Interviewer: Let's start with the surface the binder covers. The target is a methylated-DNA–protein-cysteine S-methyltransferase from a Nitrososphaerota archaeon, a relative of the enzymes that repair alkylated DNA by taking the alkyl group onto their own cysteine. The binder is a 68-residue helical minibinder.
Target sequence: MKNETLSEAVYRLVSQIPEGKVSTYGTLARELKVPKASRAIGSILRANPHPIVVPCHRVVMSDGQLGGYGGREGVGRKAALLRREGVKITKGKIDLGRYLFKGD
Starting binder sequence: QSPREILEEIRRKSKTAREMRDRAQRVIYAKLLENKDDPEAEKEYERLFDVIMAEAEALEKAEEAAAQ
What does that surface look like?

Designer: It has three parts. One target helix offers Glu8, Tyr11, Arg12, Ser15 and Gln16. The loop after it brings Pro18 and the acidic Glu19. A second loop, from His50 to Pro55, is mostly greasy, with Ile52, Val53 and Val54, and Arg58 sits just beyond it. The binder's helix 2 lies across all of this, while helix 3 adds Glu46 and Phe49 near the second loop. The structures here are modelled, and the verdicts come from computed judgements of the interface, not from measured affinities.

Interviewer: Take the mutation Asp22Asn first. What does the old residue do?

Designer: Asp22, on binder helix 2, packs against target Pro18 and hydrogen-bonds to the backbone of Glu19, but its negative charge also sits close to Glu19's. The mutation is predicted to strengthen binding, so Asn22 joins the template. It keeps the packing and the hydrogen bond. The likely reason is that a neutral side chain removes the repulsion between like charges.

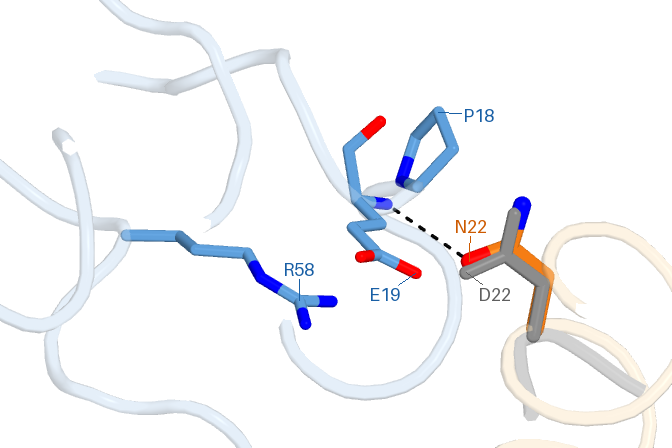
Close-up of Asp22Asn beside target Pro18, Glu19 and Arg58, with the old side chain in gray, the new one in orange and the target's residues in blue. In every panel, a dashed line is a polar contact in that particular model; some don't hold up in repeat predictions, and the text doesn't count them.

Interviewer: The next variant pairs Tyr29Leu with Asp50Glu. What is at stake?

Designer: Tyr29, on helix 2, packs against target Tyr11, Arg12, Ser15 and Val54. Asp50, on helix 3, only grazes Ile52. Together the mutations are predicted to strengthen binding, and both are carried forward. Leu29 still covers Tyr11, Ser15 and Val54 but gives up Arg12; Glu50 touches no more than Asp50 did. Leucine's greasy side chain plausibly suits Val54, though the pair was not separated.

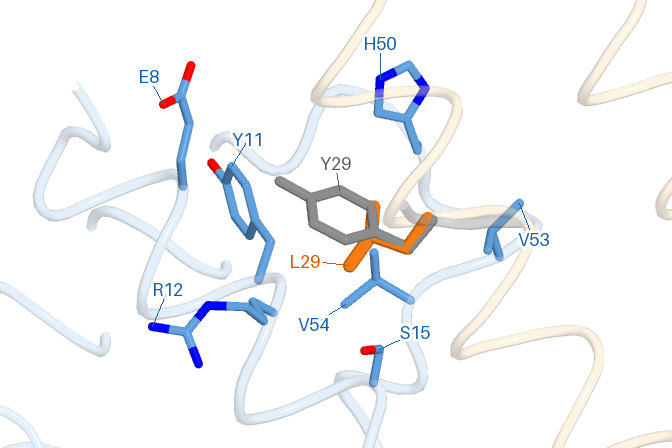
Close-up of Tyr29Leu with target residues including Tyr11, Arg12, Ser15 and Val54.

Interviewer: Now Ala30Glu, alone. Does Ala30 touch the target?

Designer: Not steadily, although it sits on helix 2. The mutation is predicted to leave binding about where it was, so the template keeps Ala30. Glu30 does form a salt bridge with target Arg12. Perhaps that exposed charge pair costs about as much as it returns; the contacts alone don't settle it.

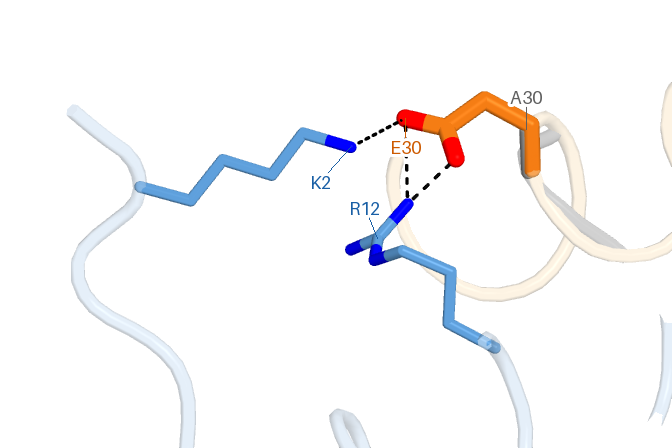
Close-up of Ala30Glu with target Lys2 and Arg12.

Interviewer: Then a triple variant: Ile28Trp, Leu32Gln and Leu33Thr.

Designer: All three positions are on helix 2. Ile28 packs on target Val53, Leu32 on His50 and Val53, and Leu33 on Glu8. The variant is predicted to weaken binding severely, and the template stays put. The model finds no placement reliable enough to read contacts from. Putting polar side chains where two leucines were may be part of the problem, but no single mutation can be blamed.

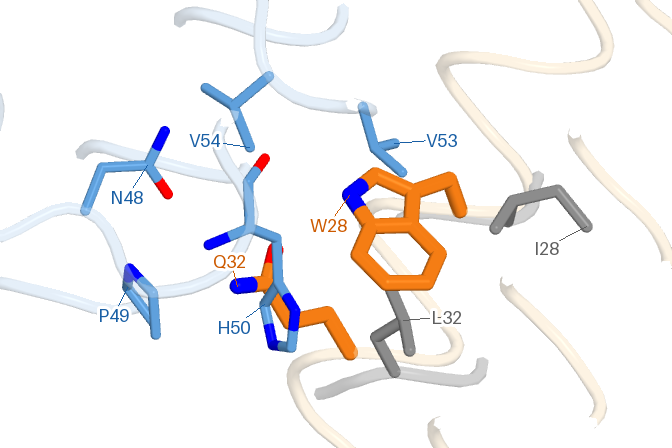
Ile28Trp and Leu32Gln laid onto the template's pose, near target His50, Val53 and Val54.

Interviewer: Another triple: Gln25Asn, Glu40Ala and Glu46His.

Designer: Gln25, on helix 2, packs on target Ser15 and Pro55 and hydrogen-bonds to the backbone of Ser15 and Ile17 and to Arg58. On helix 3, Glu46 hydrogen-bonds to His50, while Glu40 has no lasting contact. This set is predicted to strengthen binding, and all three mutations enter the template. Asn25 keeps Arg58 and Ser15 but now hydrogen-bonds to the backbone of Ile52 and Val53. His46 keeps the hydrogen bond to His50 and also packs on it. An aromatic ring that can still hydrogen-bond seems a sensible partner there, but the gain belongs to the set.

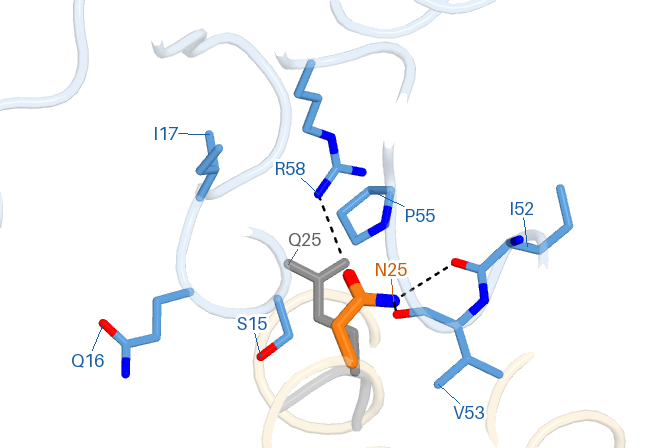
Close-up of Gln25Asn with target Ser15, Ile52, Val53, Pro55 and Arg58 among the residues drawn.

Interviewer: Against that updated template, consider Arg18Leu, Arg26Tyr and Leu32Met.

Designer: In this template Arg18 packs on target Glu19, forms a salt bridge with it, and hydrogen-bonds to the backbone of Glu85. Arg26 packs on Gln16, and Leu32 on His50 and Val53. The combination is predicted to weaken binding by a wide margin and is dropped. Leu18 keeps only the packing, Tyr26 moves to Ser15, and Met32 holds both old contacts. Glu42 gains a hydrogen bond to His50, but His46 loses its own, and Asn25 loses Ser15 and the backbone of Ile52. Losing a positive charge beside Glu19 is one plausible cost among several.

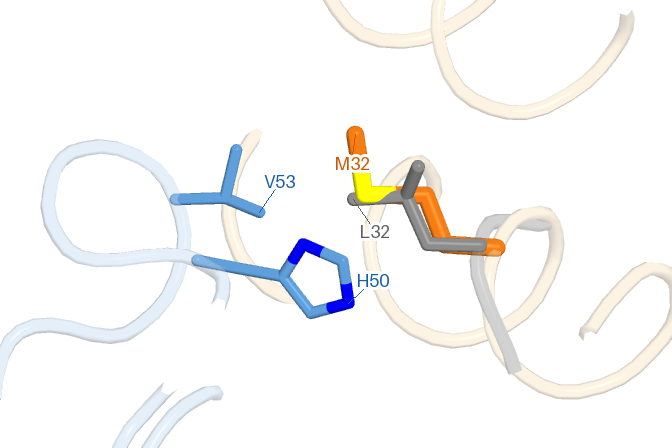
Close-up of Leu32Met with target His50 and Val53.

Interviewer: What about Asn22Met, Leu29Ser and Leu32Gln together?

Designer: Asn22 packs on target Pro18 and hydrogen-bonds to the backbone of Glu19. Leu29 covers Tyr11, Ser15 and Val54, and Leu32 covers His50 and Val53. Predicted binding drops sharply, and the template is unchanged. With no trustworthy pose, there are no new contacts to describe. Two greasy side chains give way to polar ones, which probably hurts, but the three effects can't be told apart.

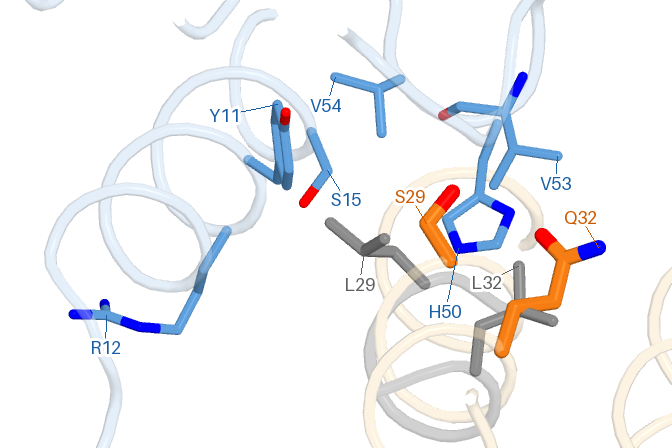
Leu29Ser and Leu32Gln laid onto the template's pose, near target Tyr11, Ser15, His50 and Val53.

Interviewer: Arg21Lys and Ile28Met look gentler on paper. What do they replace?

Designer: Arg21 forms a salt bridge with target Glu19, and Ile28 packs on Val53. Even so, the variant is predicted to weaken binding greatly, and neither mutation is kept. Lys21 retains the salt bridge, while Met28 hardly reaches Val53. Binder Glu60 also comes close to Glu19, setting two negative charges near each other. The lost greasy contact and that repulsion may both contribute; the pair leaves their shares open.

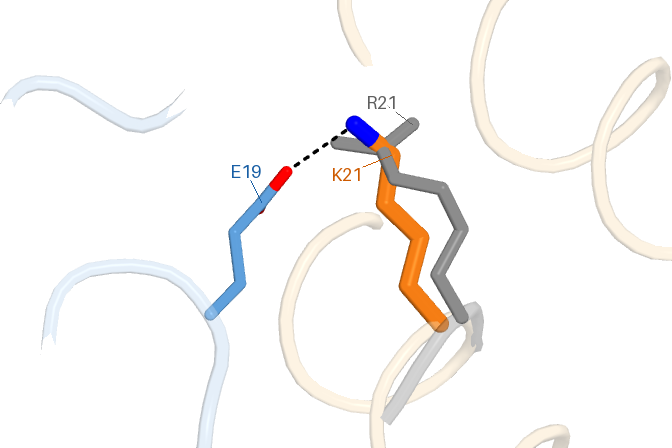
Close-up of Arg21Lys with target Glu19.

Interviewer: Next come Arg21Tyr, Asn25Trp and Arg26Tyr, three aromatics at once.

Designer: They replace Arg21's salt bridge with target Glu19, Arg26's packing on Gln16, and Asn25's contacts: packing on Ser15, and hydrogen bonds to Arg58 and to the backbone of Ile52 and Val53. The computed result is a large loss of binding, so the template stands. The model gives no dependable arrangement for the newcomers. Bulky rings in place of charged and polar groups would be expected to disturb this region, though which one matters most is unknown.

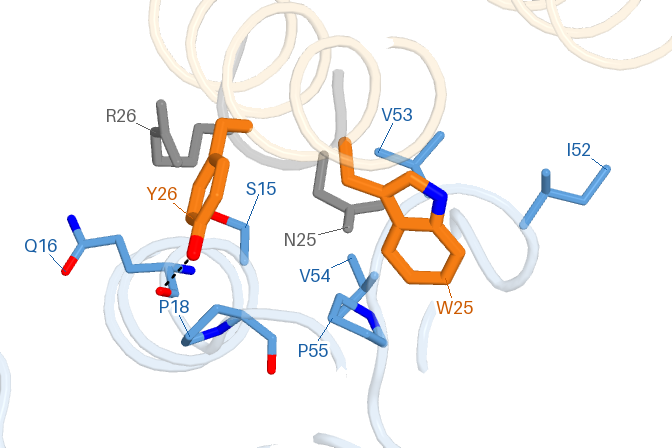
Close-up of Asn25Trp and Arg26Tyr with target residues including Ser15, Gln16, Ile52 and Val53.

Interviewer: Back to position 22, with Asn22Thr by itself.

Designer: Asn22 is the residue that packs on target Pro18 and hydrogen-bonds to the backbone of Glu19. Threonine there is predicted to weaken binding, and Asn22 remains. Yet Thr22 shows the same packing and the same hydrogen bond, so the listed contacts don't explain the loss.

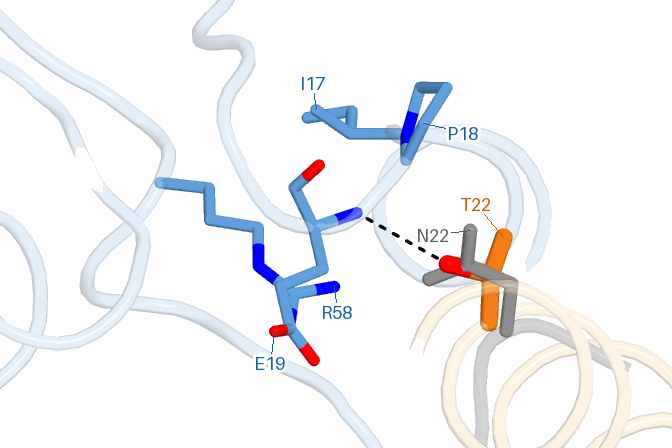
Close-up of Asn22Thr with target Pro18, Glu19 and Arg58 among the residues drawn.

Interviewer: Then Arg21Trp, Leu32Gln and Phe49Leu.

Designer: Here Arg21's salt bridge with target Glu19 is at stake, along with Leu32's packing on His50 and Val53, and the packing of Phe49, on helix 3, against Ile52 and Val53. The model expects much weaker binding, and the template is retained. No pose is firm enough to show what the new side chains touch. Trp21 cannot supply arginine's positive charge, a likely handicap next to Glu19, but it shares the blame with two other mutations.

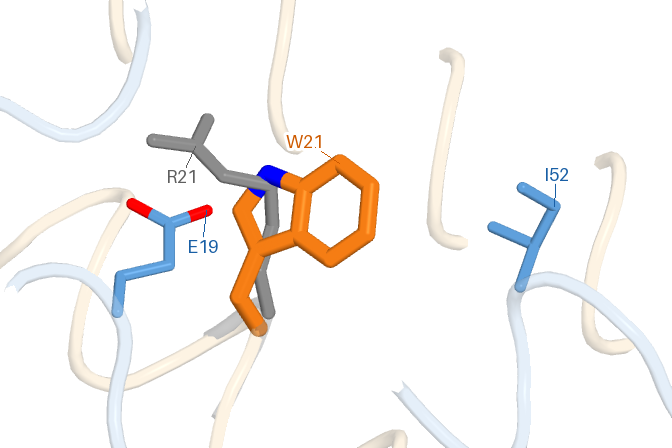
Arg21Trp laid onto the template's pose, near target Glu19 and Ile52.

Interviewer: Asn22Asp puts the original residue back. What follows?

Designer: It starts from Asn22's packing on target Pro18 and its hydrogen bond to the backbone of Glu19. The reversal is predicted to weaken binding, so the template keeps asparagine. Asp22 preserves both contacts but brings its negative charge back beside Glu19. As a single mutation, it supports the idea that repulsion is the cost.

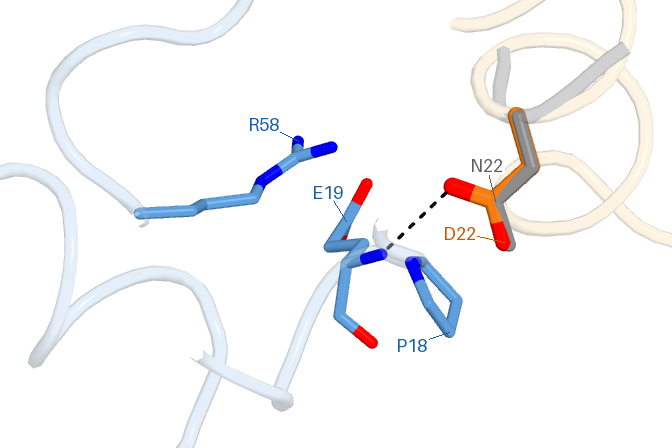
Close-up of Asn22Asp with target Pro18, Glu19 and Arg58.

Interviewer: And Arg18Lys, Asn22Glu and Leu33Arg?

Designer: Arg18 engages target Glu19 by packing and a salt bridge, and hydrogen-bonds to the backbone of Glu85. Asn22 serves Pro18 and the backbone of Glu19; Leu33 packs on Glu8. Together the changes are predicted to weaken binding drastically, and none is adopted. The pose is too uncertain to assign contacts. Glu22 would carry a negative charge towards Glu19, a probable penalty, but the other two changes could matter as well.

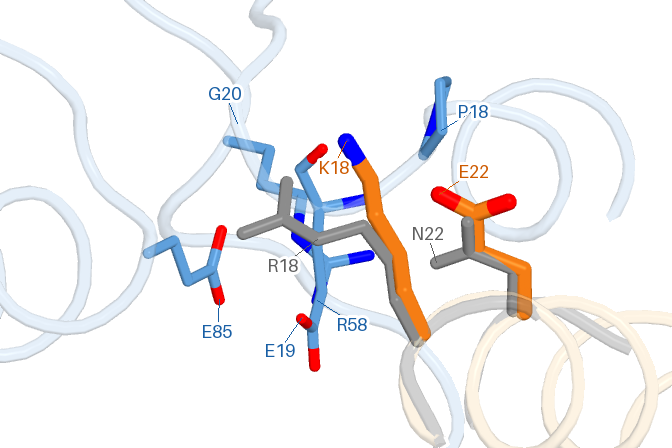
Arg18Lys and Asn22Glu laid onto the template's pose, near target Pro18, Glu19 and Glu85.

Interviewer: How about Leu33Ile with Glu34Lys?

Designer: Leu33 packs on target Glu8, and its neighbour Glu34 has no lasting contact. Predicted binding is essentially unchanged, so the template isn't updated. Ile33 still packs on Glu8, and Lys34 touches nothing steadily. One greasy side chain replacing another of the same size fits that neutral result.

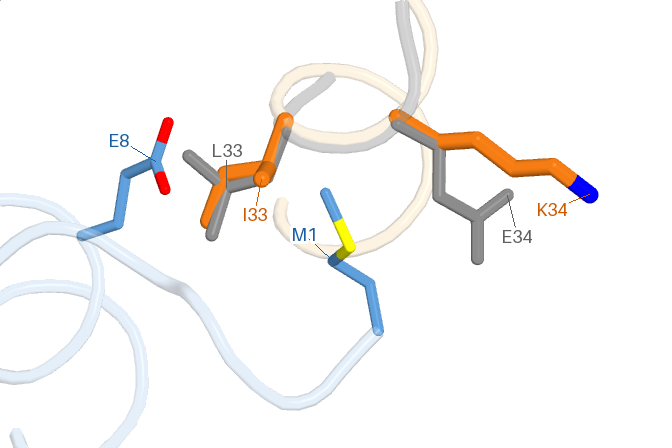
Close-up of Leu33Ile and Glu34Lys with target Met1 and Glu8.

Interviewer: Glu34Gly and His46Phe come as a pair.

Designer: Glu34 again has no steady partner, whereas His46 hydrogen-bonds to target His50 and packs on it. The pair is predicted to weaken binding, and His46 stays. Phe46 packs on Val53 instead, and Asn25 loses its packing on Ser15 and its hydrogen bond to the backbone of Ile52. Phenylalanine's side chain can't hydrogen-bond to His50, which may explain part of the loss; glycine in a helix may add to it.

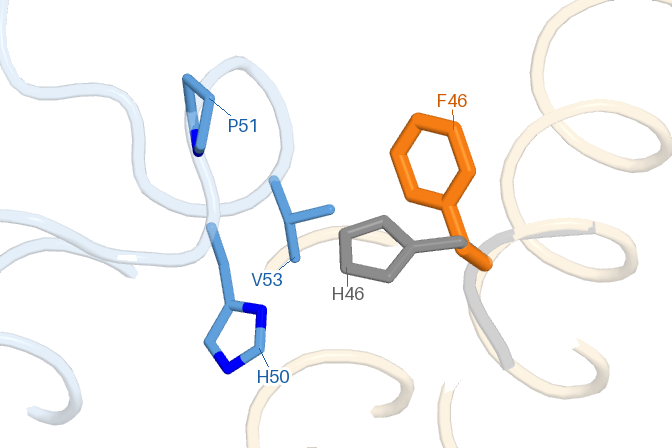
Close-up of His46Phe with target His50, Pro51 and Val53.

Interviewer: His46Phe also appears with Leu32Glu.

Designer: That touches two neighbours of target His50: His46, which hydrogen-bonds to it and packs on it, and Leu32, which packs on both His50 and Val53. The variant is predicted to weaken binding heavily and is set aside. Its contacts can't be read with confidence. A charged Glu32 facing greasy Val53 is a plausible problem, alongside the loss of His46.

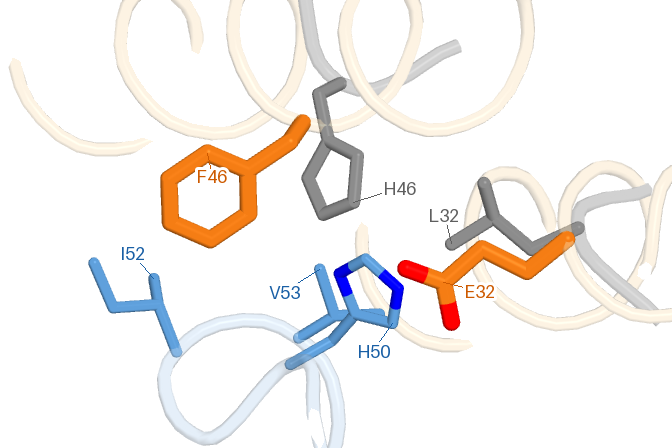
Close-up of Leu32Glu and His46Phe with target His50, Ile52 and Val53.

Interviewer: And Arg21Tyr with Phe49Leu?

Designer: Arg21 holds its salt bridge with target Glu19, and Phe49 packs on Ile52 and Val53. Predicted binding falls steeply, and the template keeps both residues. No reliable pose emerges. Tyrosine lacks the positive charge that pairs with Glu19, a reasonable suspect, though Phe49Leu may contribute too.

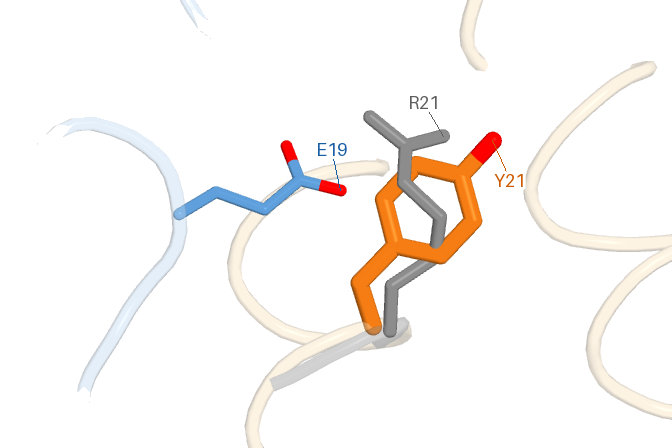
Arg21Tyr laid onto the template's pose, near target Glu19.

Interviewer: So which design comes out on top overall?

Designer: The template that gained Gln25Asn, Glu40Ala and Glu46His, on top of Asp22Asn, Tyr29Leu and Asp50Glu. It is predicted to bind far more strongly than the start, with a confidently modelled interface.
Final binder sequence: QSPREILEEIRRKSKTAREMRNRANRVILAKLLENKDDPAAEKEYHRLFEVIMAEAEALEKAEEAAAQ

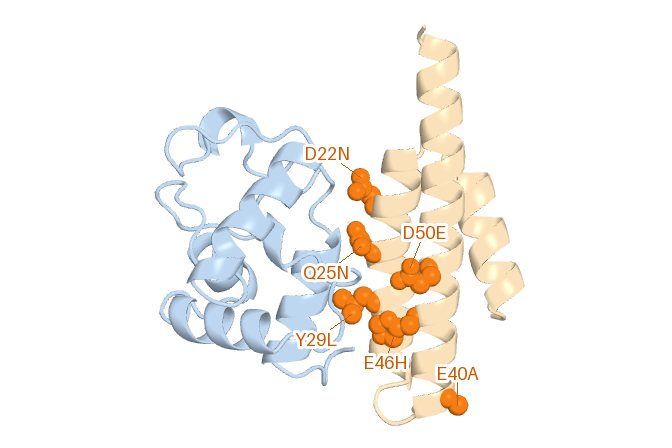
The whole final complex, with the target in pale blue, the binder in pale orange, and the side chains that differ from the start as orange spheres.

Interviewer: What, then, does this target want from a binder?

Designer: Around target Glu19, the predictions favor positive charge from Arg18 and Arg21, and a neutral Asn22 between them. Position 22 is the best-tested lesson: aspartate and threonine each do worse there as single mutations, and only aspartate's loss has an obvious cause. Lys21 keeps the salt bridge in a variant that still fails, so charge alone may not be enough.

Against Val53, Val54 and His50, they favor greasy side chains: Ile28, Leu29 and Leu32 on helix 2, and Phe49 on helix 3. Polar or charged replacements at 29 and 32 appear only in variants predicted to be much weaker, always with other changes, so that warning is strong but not isolated. Leu33 can apparently become isoleucine without harm, and Lys36 adds a salt bridge with Glu8.

Asn25 and His46 supply the polar contacts, to Arg58, the loop backbone and His50. Phe46 does worse in both its pairings, and Trp25 fails in company. Arg26 packs on Gln16, and tyrosine there appears only in failing combinations. What to avoid, then, is negative charge near Glu19, polar groups against the valines, and large aromatics in place of the arginines or Asn25. Whether any of these designs truly binds remains unknown.